# Editing a minibinder against an Enterococcus acyl carrier protein

The surface this binder covers is mostly helical: one helix of the target, the loop that follows it, and a short helix just beyond. Isoleucines and leucines form a greasy patch there, bordered by serines, threonines and acidic side chains. The target is an acyl carrier protein from Enterococcus, and the binder is a helical design of 93 residues.

Target sequence: MYKYKKIFIENLQLPEGFEEFSSLTIENTSNWDSLAQITLISDIETEFDIELETEDILLLNSFNAGIEILKEKGVYIE

Starting binder: SSNEEKEEKIEELFEVFFEFMFALYKELEKREEEEENEEDKEELEELKKKLRDIFNKYFVIRFNPRSLDGVLEDLEEIHRELLSIVREIRKLQ

Folding the sequences together gives this model.
């Protein structure tokens, strides 16, 4: 879980001590631009040793959505 | 219908991928401008060339569409190539 959170902290430039991960969406986070999106995808694939499908890009629109995508790939984040 | 939904997804993917390529190109230009090491500048220029080749593939696919499944396969290849560029950029950090 903390590795998944760290990916978001680094790519979205979230402040130290940030806690509201469950509320993060692409719509409510100004630093979640196109560069952040593709670097998030790259870091998730590397950290969890998986390949996301191209259609998953459209689904990755929130912190919680990424958890669901990982579940579908057999990766369970506590 | 399901074909209409698939076409809408494909169009969204084309728009998203264009934005990815544009953002990566701007990032590479920024890093090249800030970089003082000539070897790293050459690496950044090579990544810009690779990205321009991906732009060319993108436009061919978009203007010469195959079946909906064929387009999705072509987009998957582009997705993997873009991620390769991201990983190369990270190595230069």
């Amino acid at each position: 879980m903390y590795k998944y959170k760290k990916i978001f902290i680094e790519n979205l430039q979230l402040p130290e001590g940030f806690e509201e991960f469950s509320s993060l969406t692409i719509e409510n986070t100004s630093n979640w631009d196109s560069l952040a999106q593709i670097t998030l995808i790259s870091d998730i694939e590397t950290e969890f040793d998986i390949e996301l499908e191209t259609e998953d890009i459209l689904l990755l629109n929130s912190f919680n959505a990424g958890i669901e995508i990982l579940k579908e790939k057999g990766v369970y984040i506590e | 219908s399901s074909n209409e939904e698939k076409e809408e997804k494909i169009e969204e993917l084309f728009e998203v991928f264009f934005e990815f390529m544009f953002a990566l190109y701007k990032e590479l230009e920024k890093r090249e401008e800030e970089e003082e090491n000539e070897e790293d500048k050459e690496e950044l220029e090579e990544l810009k060339k690779k990205l321009r080749d991906i732009f060319n593939k993108y436009f061919v696919i978009r203007f010469n569409p195959r079946s909906l499944d064929g387009v999705l396969e072509d987009l998957e290849e582009i997705h993997r190539e873009l991620l390769s560029i991201v990983r190369e950029i990270r190595k230069l950090q």

The binder's first helix lays L13, F17, F20 and L24 along a strip of the target running from L58 to I38. Its third helix sets L83 and V86 against target I38, while R80, R87 and R90 pair with the target's acidic E45 and D43.

Nothing here is measured: every structure is computed, and the effect of each change is inferred from those predictions. Each mutant is built from and compared with the best design so far, which we call the parent.

## E12D, L13F and V86I

In the starting binder, E12 rests against target L58, L13 against T54 and L58, and V86 against I38, T39 and S42. Checked in silico, E12D, L13F and V86I together look like a large downgrade.

All three positions keep their partners, and F13 also reaches target E55. Nearby, binder K9 trades L58 for a salt bridge with E55, and binder L82 leaves I38. The bulkier F13 and I86 may crowd a snug fit, but the contacts don't clearly explain so large a drop.

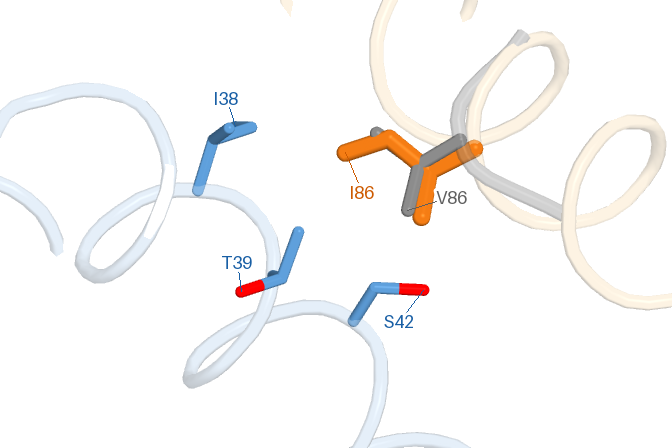
V86I beside target I38, T39 and S42, with the old side chain in gray, the new one in orange and target residues in blue. Only one of the repeated predictions is pictured each time, with dashes for its possible hydrogen bonds; the text follows the consensus of the predictions, so the two can differ.

## E12K, E19Q and A23R

Binder E12 leans on target L58, E19 grazes S34, and A23 sits against S34 and L35. Swapping in E12K, E19Q and A23R is predicted to leave a far weaker binder.

The model can no longer place the binder reliably, so there are no new contacts to read. Arginine may be too big for the alanine's space, though any of the three could contribute. Adding positive charge is evidently not enough, even against an acidic target.

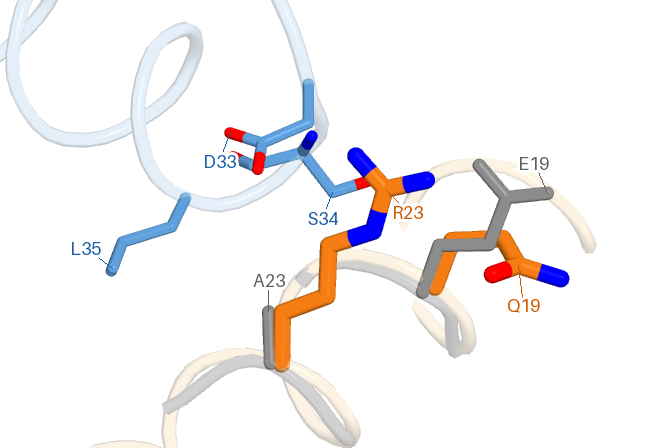
A23R and E19Q laid onto the parent's pose, near target D33, S34 and L35.

## A23M, L24W and L82Q

Binder A23 meets target S34 and L35, while L24 and L82 both touch I38. Our model suggests that A23M, L24W and L82Q severely hinder recognition of the target.

The binder shifts to a different pose, in which none of the new side chains holds on to the target. Enlarging two neighbors while making a leucine polar plausibly spoils the fit around I38, although we can't separate their effects.

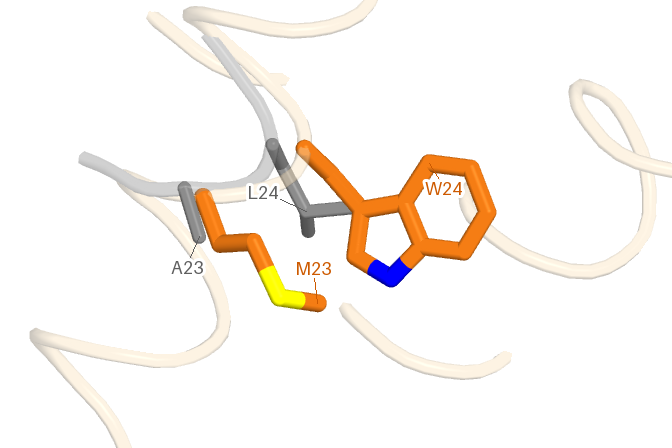
A23M and L24W, with the old binder laid onto the new pose and no target residue close enough to draw.

## R87K

Binder R87, on the third helix, forms a salt bridge with target E45. In silico, R87K looks like a wash, so the parent stays.

The lysine only brushes target S42, E45 and T46, and the bridge is gone. Binder R80 also pairs with E45, which may be why the loss costs so little.

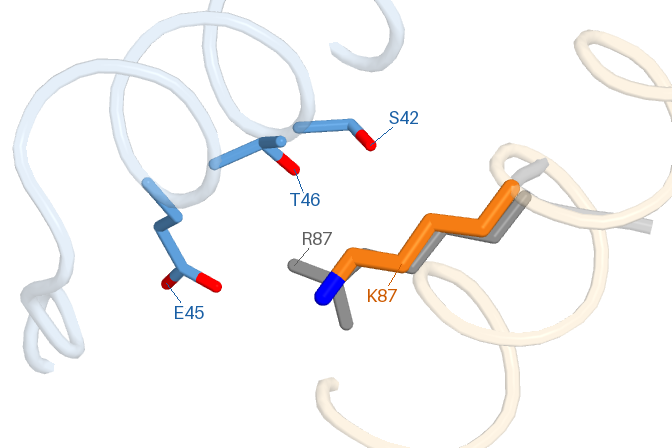
R87K near target S42, E45 and T46.

## K9F

Binder K9 lies against target L58 at one end of the interface. Swapping in K9F should leave an about equally good binder, by prediction, and the substitution isn't kept.

F9 touches target E55 as well as L58, and binder V16 picks up L58, while binder F17 loses T54. A ring is a reasonable neighbor for leucine, but the gains and losses seem to cancel.

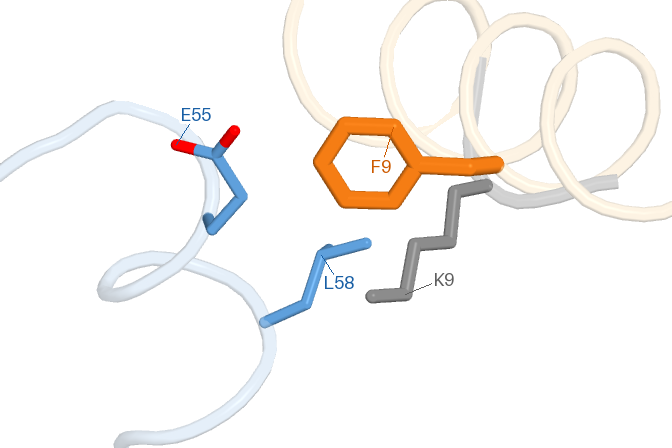
K9F beside target E55 and L58.

## K9F, F20W and R87K

This mutant combines the previous two substitutions, at K9 (beside target L58) and R87 (paired with E45), with F20W. Binder F20 sits centrally, among target S34, Q37, I38 and I57. Our model suggests that the trio enhances recognition of the target, and all three carry forward into the new parent.

W20 keeps the phenylalanine's partners, extends to target I41 and forms a hydrogen bond with Q37. F9 spans T54, E55 and L58, and K87 now bridges to E45 and touches S42. Binder F17 loses T54, and L82 loses I38.

Tryptophan suits this site chemically, offering a wider ring for the isoleucines and an NH for a polar neighbor. Since the other two substitutions are neutral alone, F20W is the likeliest contributor, but it is never tested alone and may need their help.

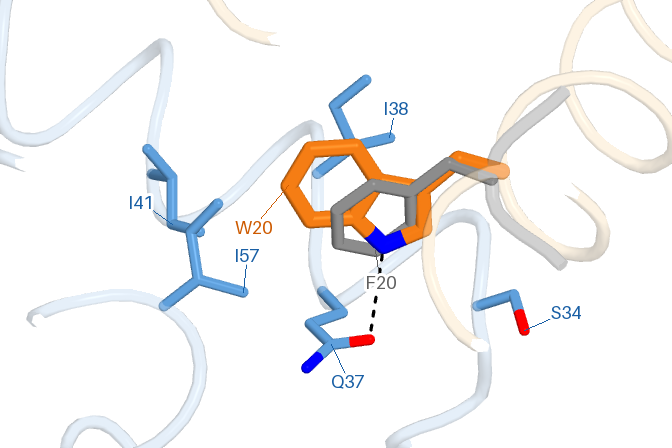
F20W among target S34, Q37, I38, I41 and I57.

## L13Q, A23E and E27A

In this parent, binder L13 touches target T54, A23 touches S34 and L35, and E27 touches L35. A computational check makes L13Q, A23E and E27A look like a major downgrade.

Q13 forms a hydrogen bond with the backbone of target T54, and binder E76 replaces H79 in bonding to T54. Meanwhile E23 only skims S34 and L35, and A27 loses contact. The new polar bonds probably can't repay the lost packing. Every mutant that enlarges A23 has fared badly, though always with other substitutions alongside.

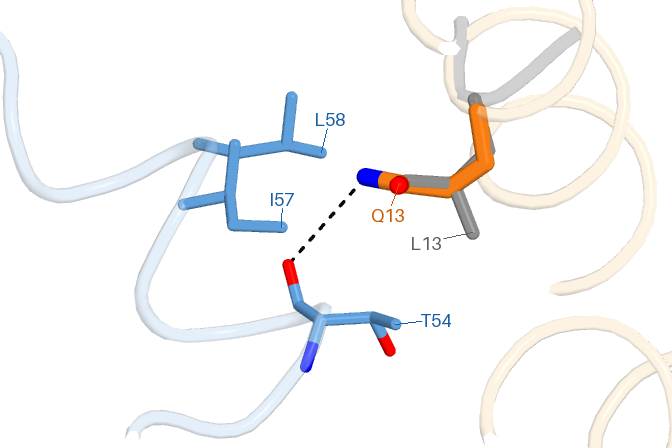
L13Q near target T54, I57 and L58.

## F17R

Binder F17, on the first helix, rests against target I57. Swapping in F17R is expected to make the binder much weaker.

R17 gives up I57 for a hydrogen bond with target T54, and the neighbors rearrange. Binder F9 and H79 lose T54, E76 bonds to it, and H79 turns to the backbone of target L52. This single substitution makes the lesson clearer: a charged group appears to be a poor replacement for a ring in these greasy surroundings, even when it finds a hydrogen bond.

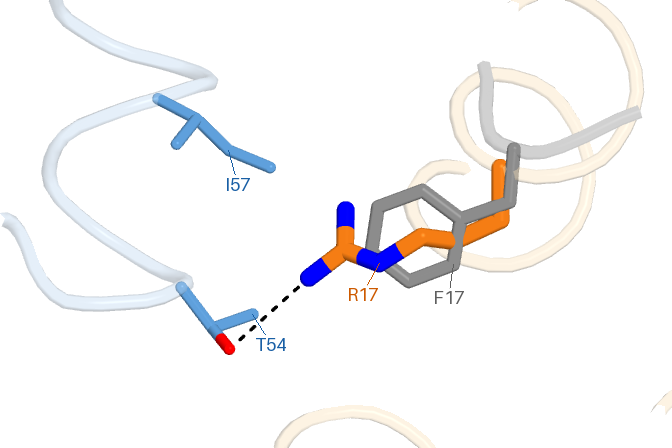
F17R beside target T54 and I57.

## H79A

Binder H79 contacts target E53, T54 and I57, and forms a hydrogen bond with T54. Our model suggests that H79A improves recognition of the target, and this mutant becomes the parent.

The alanine makes only glancing contact with T54 and I57, and binder F17 loses I57. Binder E76, however, now lies against target E53 and bonds to both the side chain and backbone of T54.

Perhaps the histidine crowds this spot, and removing it lets the third helix settle. The E76 bonds can't be the whole explanation, because they also appear in the two preceding mutants, which fare poorly.

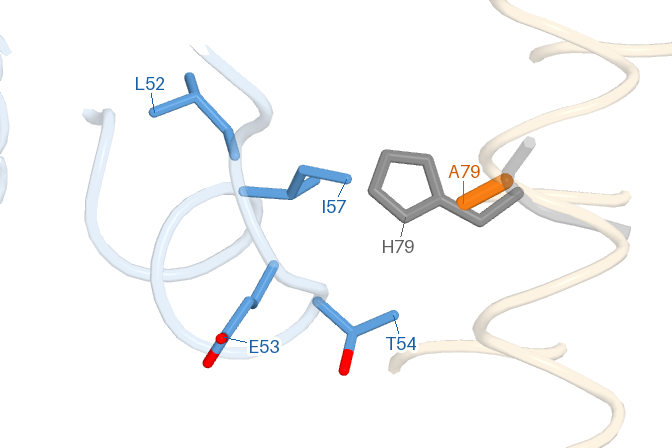
H79A near target L52, E53, T54 and I57.

## E19Q, E76K and K87E

Binder E19 lightly touches target S34, E76 contacts E53 and bonds to T54, and K87 pairs with E45. Checked in silico, E19Q, E76K and K87E look like a steep downgrade.

No dependable pose emerges. The charge reversals are natural suspects: lysine can't accept the hydrogen bonds that E76 does, and a glutamate at 87 would face the target's own E45. None of the three is isolated, however.

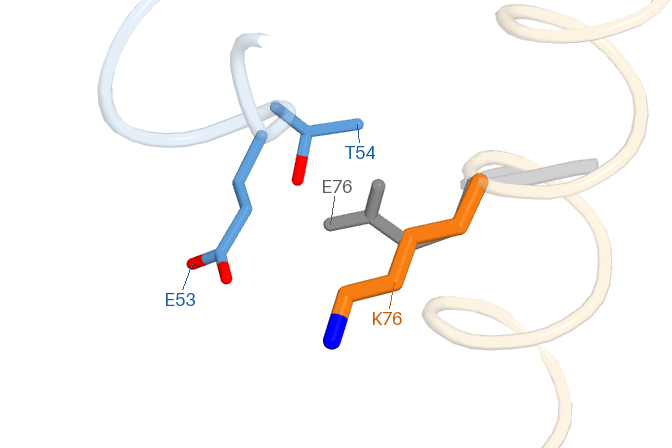
E76K laid onto the parent's pose, near target E53 and T54.

## E27H

Binder E27 lies against target L35 at the rim of the interface. With E27H swapped in, the binder is predicted to be about as good as before, and the parent is unchanged.

Histidine keeps the L35 contact, while binder E76 slips off target E53. This position seems to need some side chain against the leucine more than it needs a charge.

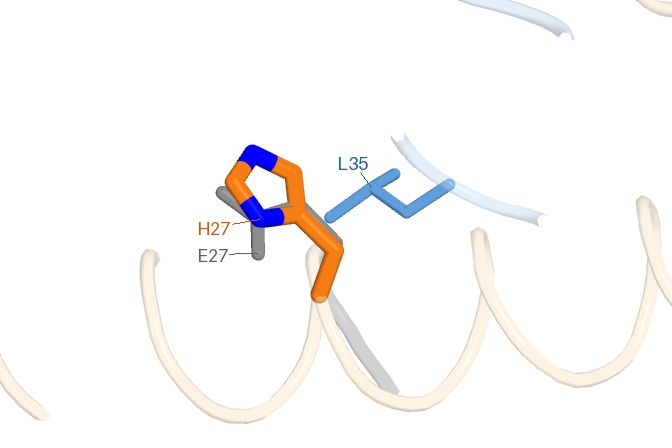
E27H beside target L35.

## E12Q, K50E and D53K

Binder E12 touches target L58, whereas K50 and D53, on the binder's second helix, have no lasting contact with the target. Our model suggests that E12Q, K50E and D53K have little effect on recognition, and they are left behind.

Q12 still reaches L58, probably because glutamine matches glutamate in length, and the other two stay clear of the target. Binder E76 loses E53 and its bonds to T54 at no evident cost, another sign that those bonds aren't decisive.

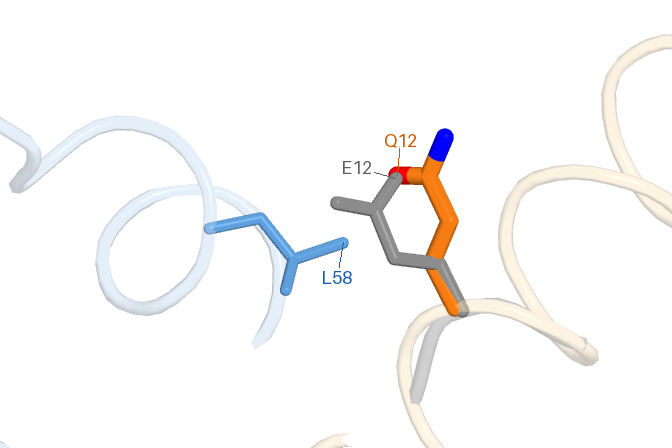
E12Q beside target L58.

## R90K

Binder R90 forms a hydrogen bond with target N11 and a salt bridge with D43. In the computed comparison, R90K looks like an even trade, so the parent keeps its arginine.

Lysine lies against D43 and preserves the bridge, but loses N11. Positive charge near D43 seems to matter more than the extra hydrogen bond.

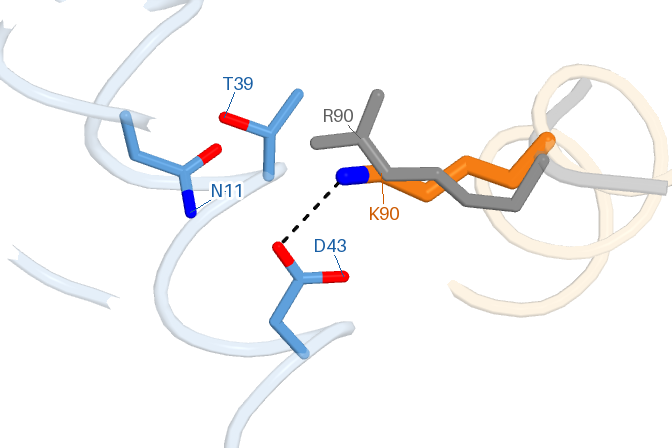
R90K near target N11, T39 and D43.

## N3E, E35D and R62K

Binder N3 on the first helix, E35 in a loop and R62 on the second helix all lie outside the interface. Swapping in N3E, E35D and R62K leaves predicted binding about the same, and none is kept.

The replacements don't engage the target either, which fits mild changes away from the binding face.

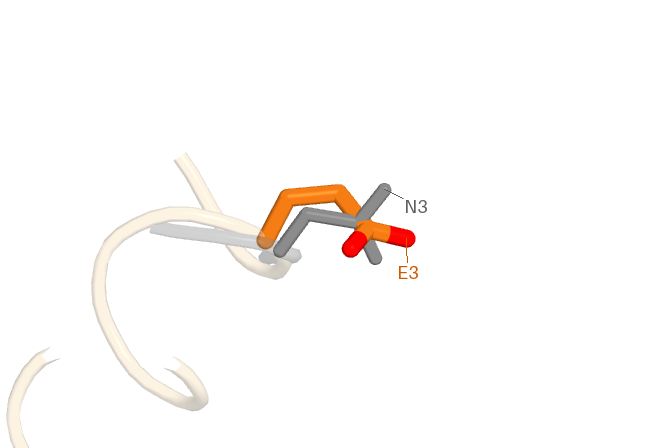
N3E, with no target residue close enough to draw.

## F9L, W20F and E27H

Binder F9 covers target T54, E55 and L58, W20 fills the site between Q37 and the isoleucines, and E27 meets L35. Our model suggests that F9L, W20F and E27H strongly hinder recognition of the target.

The pose becomes too uncertain to interpret. E27H is neutral alone, which points toward the smaller side chains at 9 and 20. Yet the starting design docks with F20, so losing the tryptophan probably hurts this much only in combination with other changes.

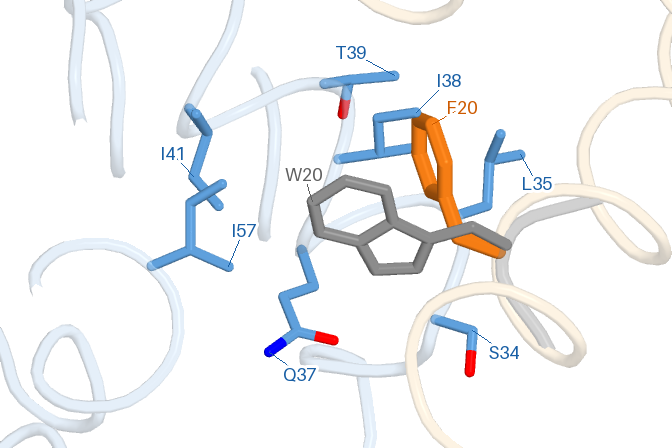
W20F laid onto the parent's pose, among target S34, L35, Q37, I38, T39, I41 and I57.

## E19G

Binder E19 makes only passing contact with target S34. Checked in silico, E19G looks like a wash, and the parent stands.

Glycine remains just within reach of S34, and binder E76 loses its contact with target E53. The side chain at 19 appears to contribute little, hinting that E19Q is a bystander in the two mutants that carry it.

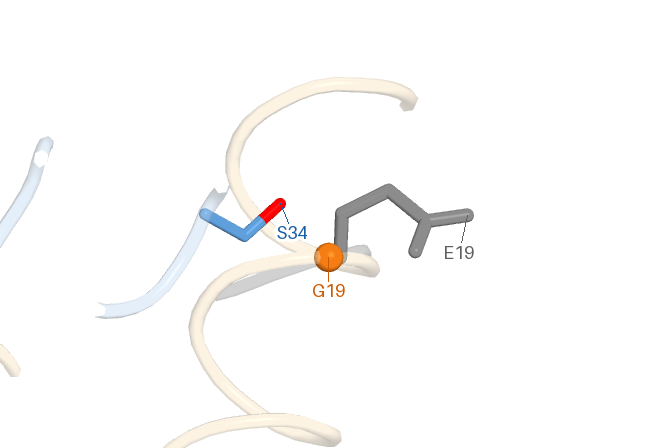
E19G beside target S34.

## What this target wants

The best design overall is the H79A mutant, which also carries K9F, F20W and R87K. It has a confidently modelled interface and is predicted to bind better than the starting design.

Final binder: SSNEEKEEFIEELFEVFFEWMFALYKELEKREEEEENEEDKEELEELKKKLRDIFNKYFVIRFNPRSLDGVLEDLEEIARELLSIVKEIRKLQ

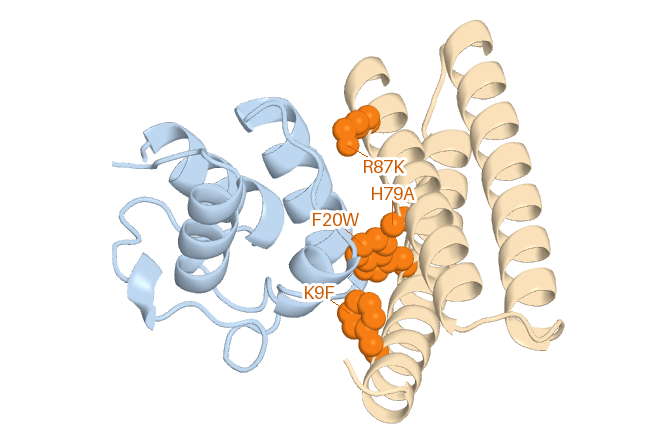
The final complex, with the target in pale blue, the binder in pale orange and side chains that differ from the start as orange spheres.

The predictions favor a hydrophobic center with a large aromatic at binder position 20, where tryptophan reaches target I38, I41 and I57 and bonds to Q37. Binder L24, L83 and V86 complete the cover over I38, while F9 and L13 sit by T54 and L58. Position 17 does far better as phenylalanine than as arginine.

Small side chains are favored in two places: alanine beats histidine at 79, and alanine at 23 looks safest, on evidence from combined mutants only. Around the edge, the best design places positive residues at 80, 87 and 90 opposite target E45 and D43, with lysine or arginine serving at the latter two, and keeps E76 beside T54. Positions 12, 19 and 27 each tolerate some change.

The predictions argue against putting charged or polar groups into the greasy patch, crowding its snug positions, shrinking both aromatics at 9 and 20, or reversing the charges at 76 and 87 together. An extra hydrogen bond does not appear to make up for lost hydrophobic fit.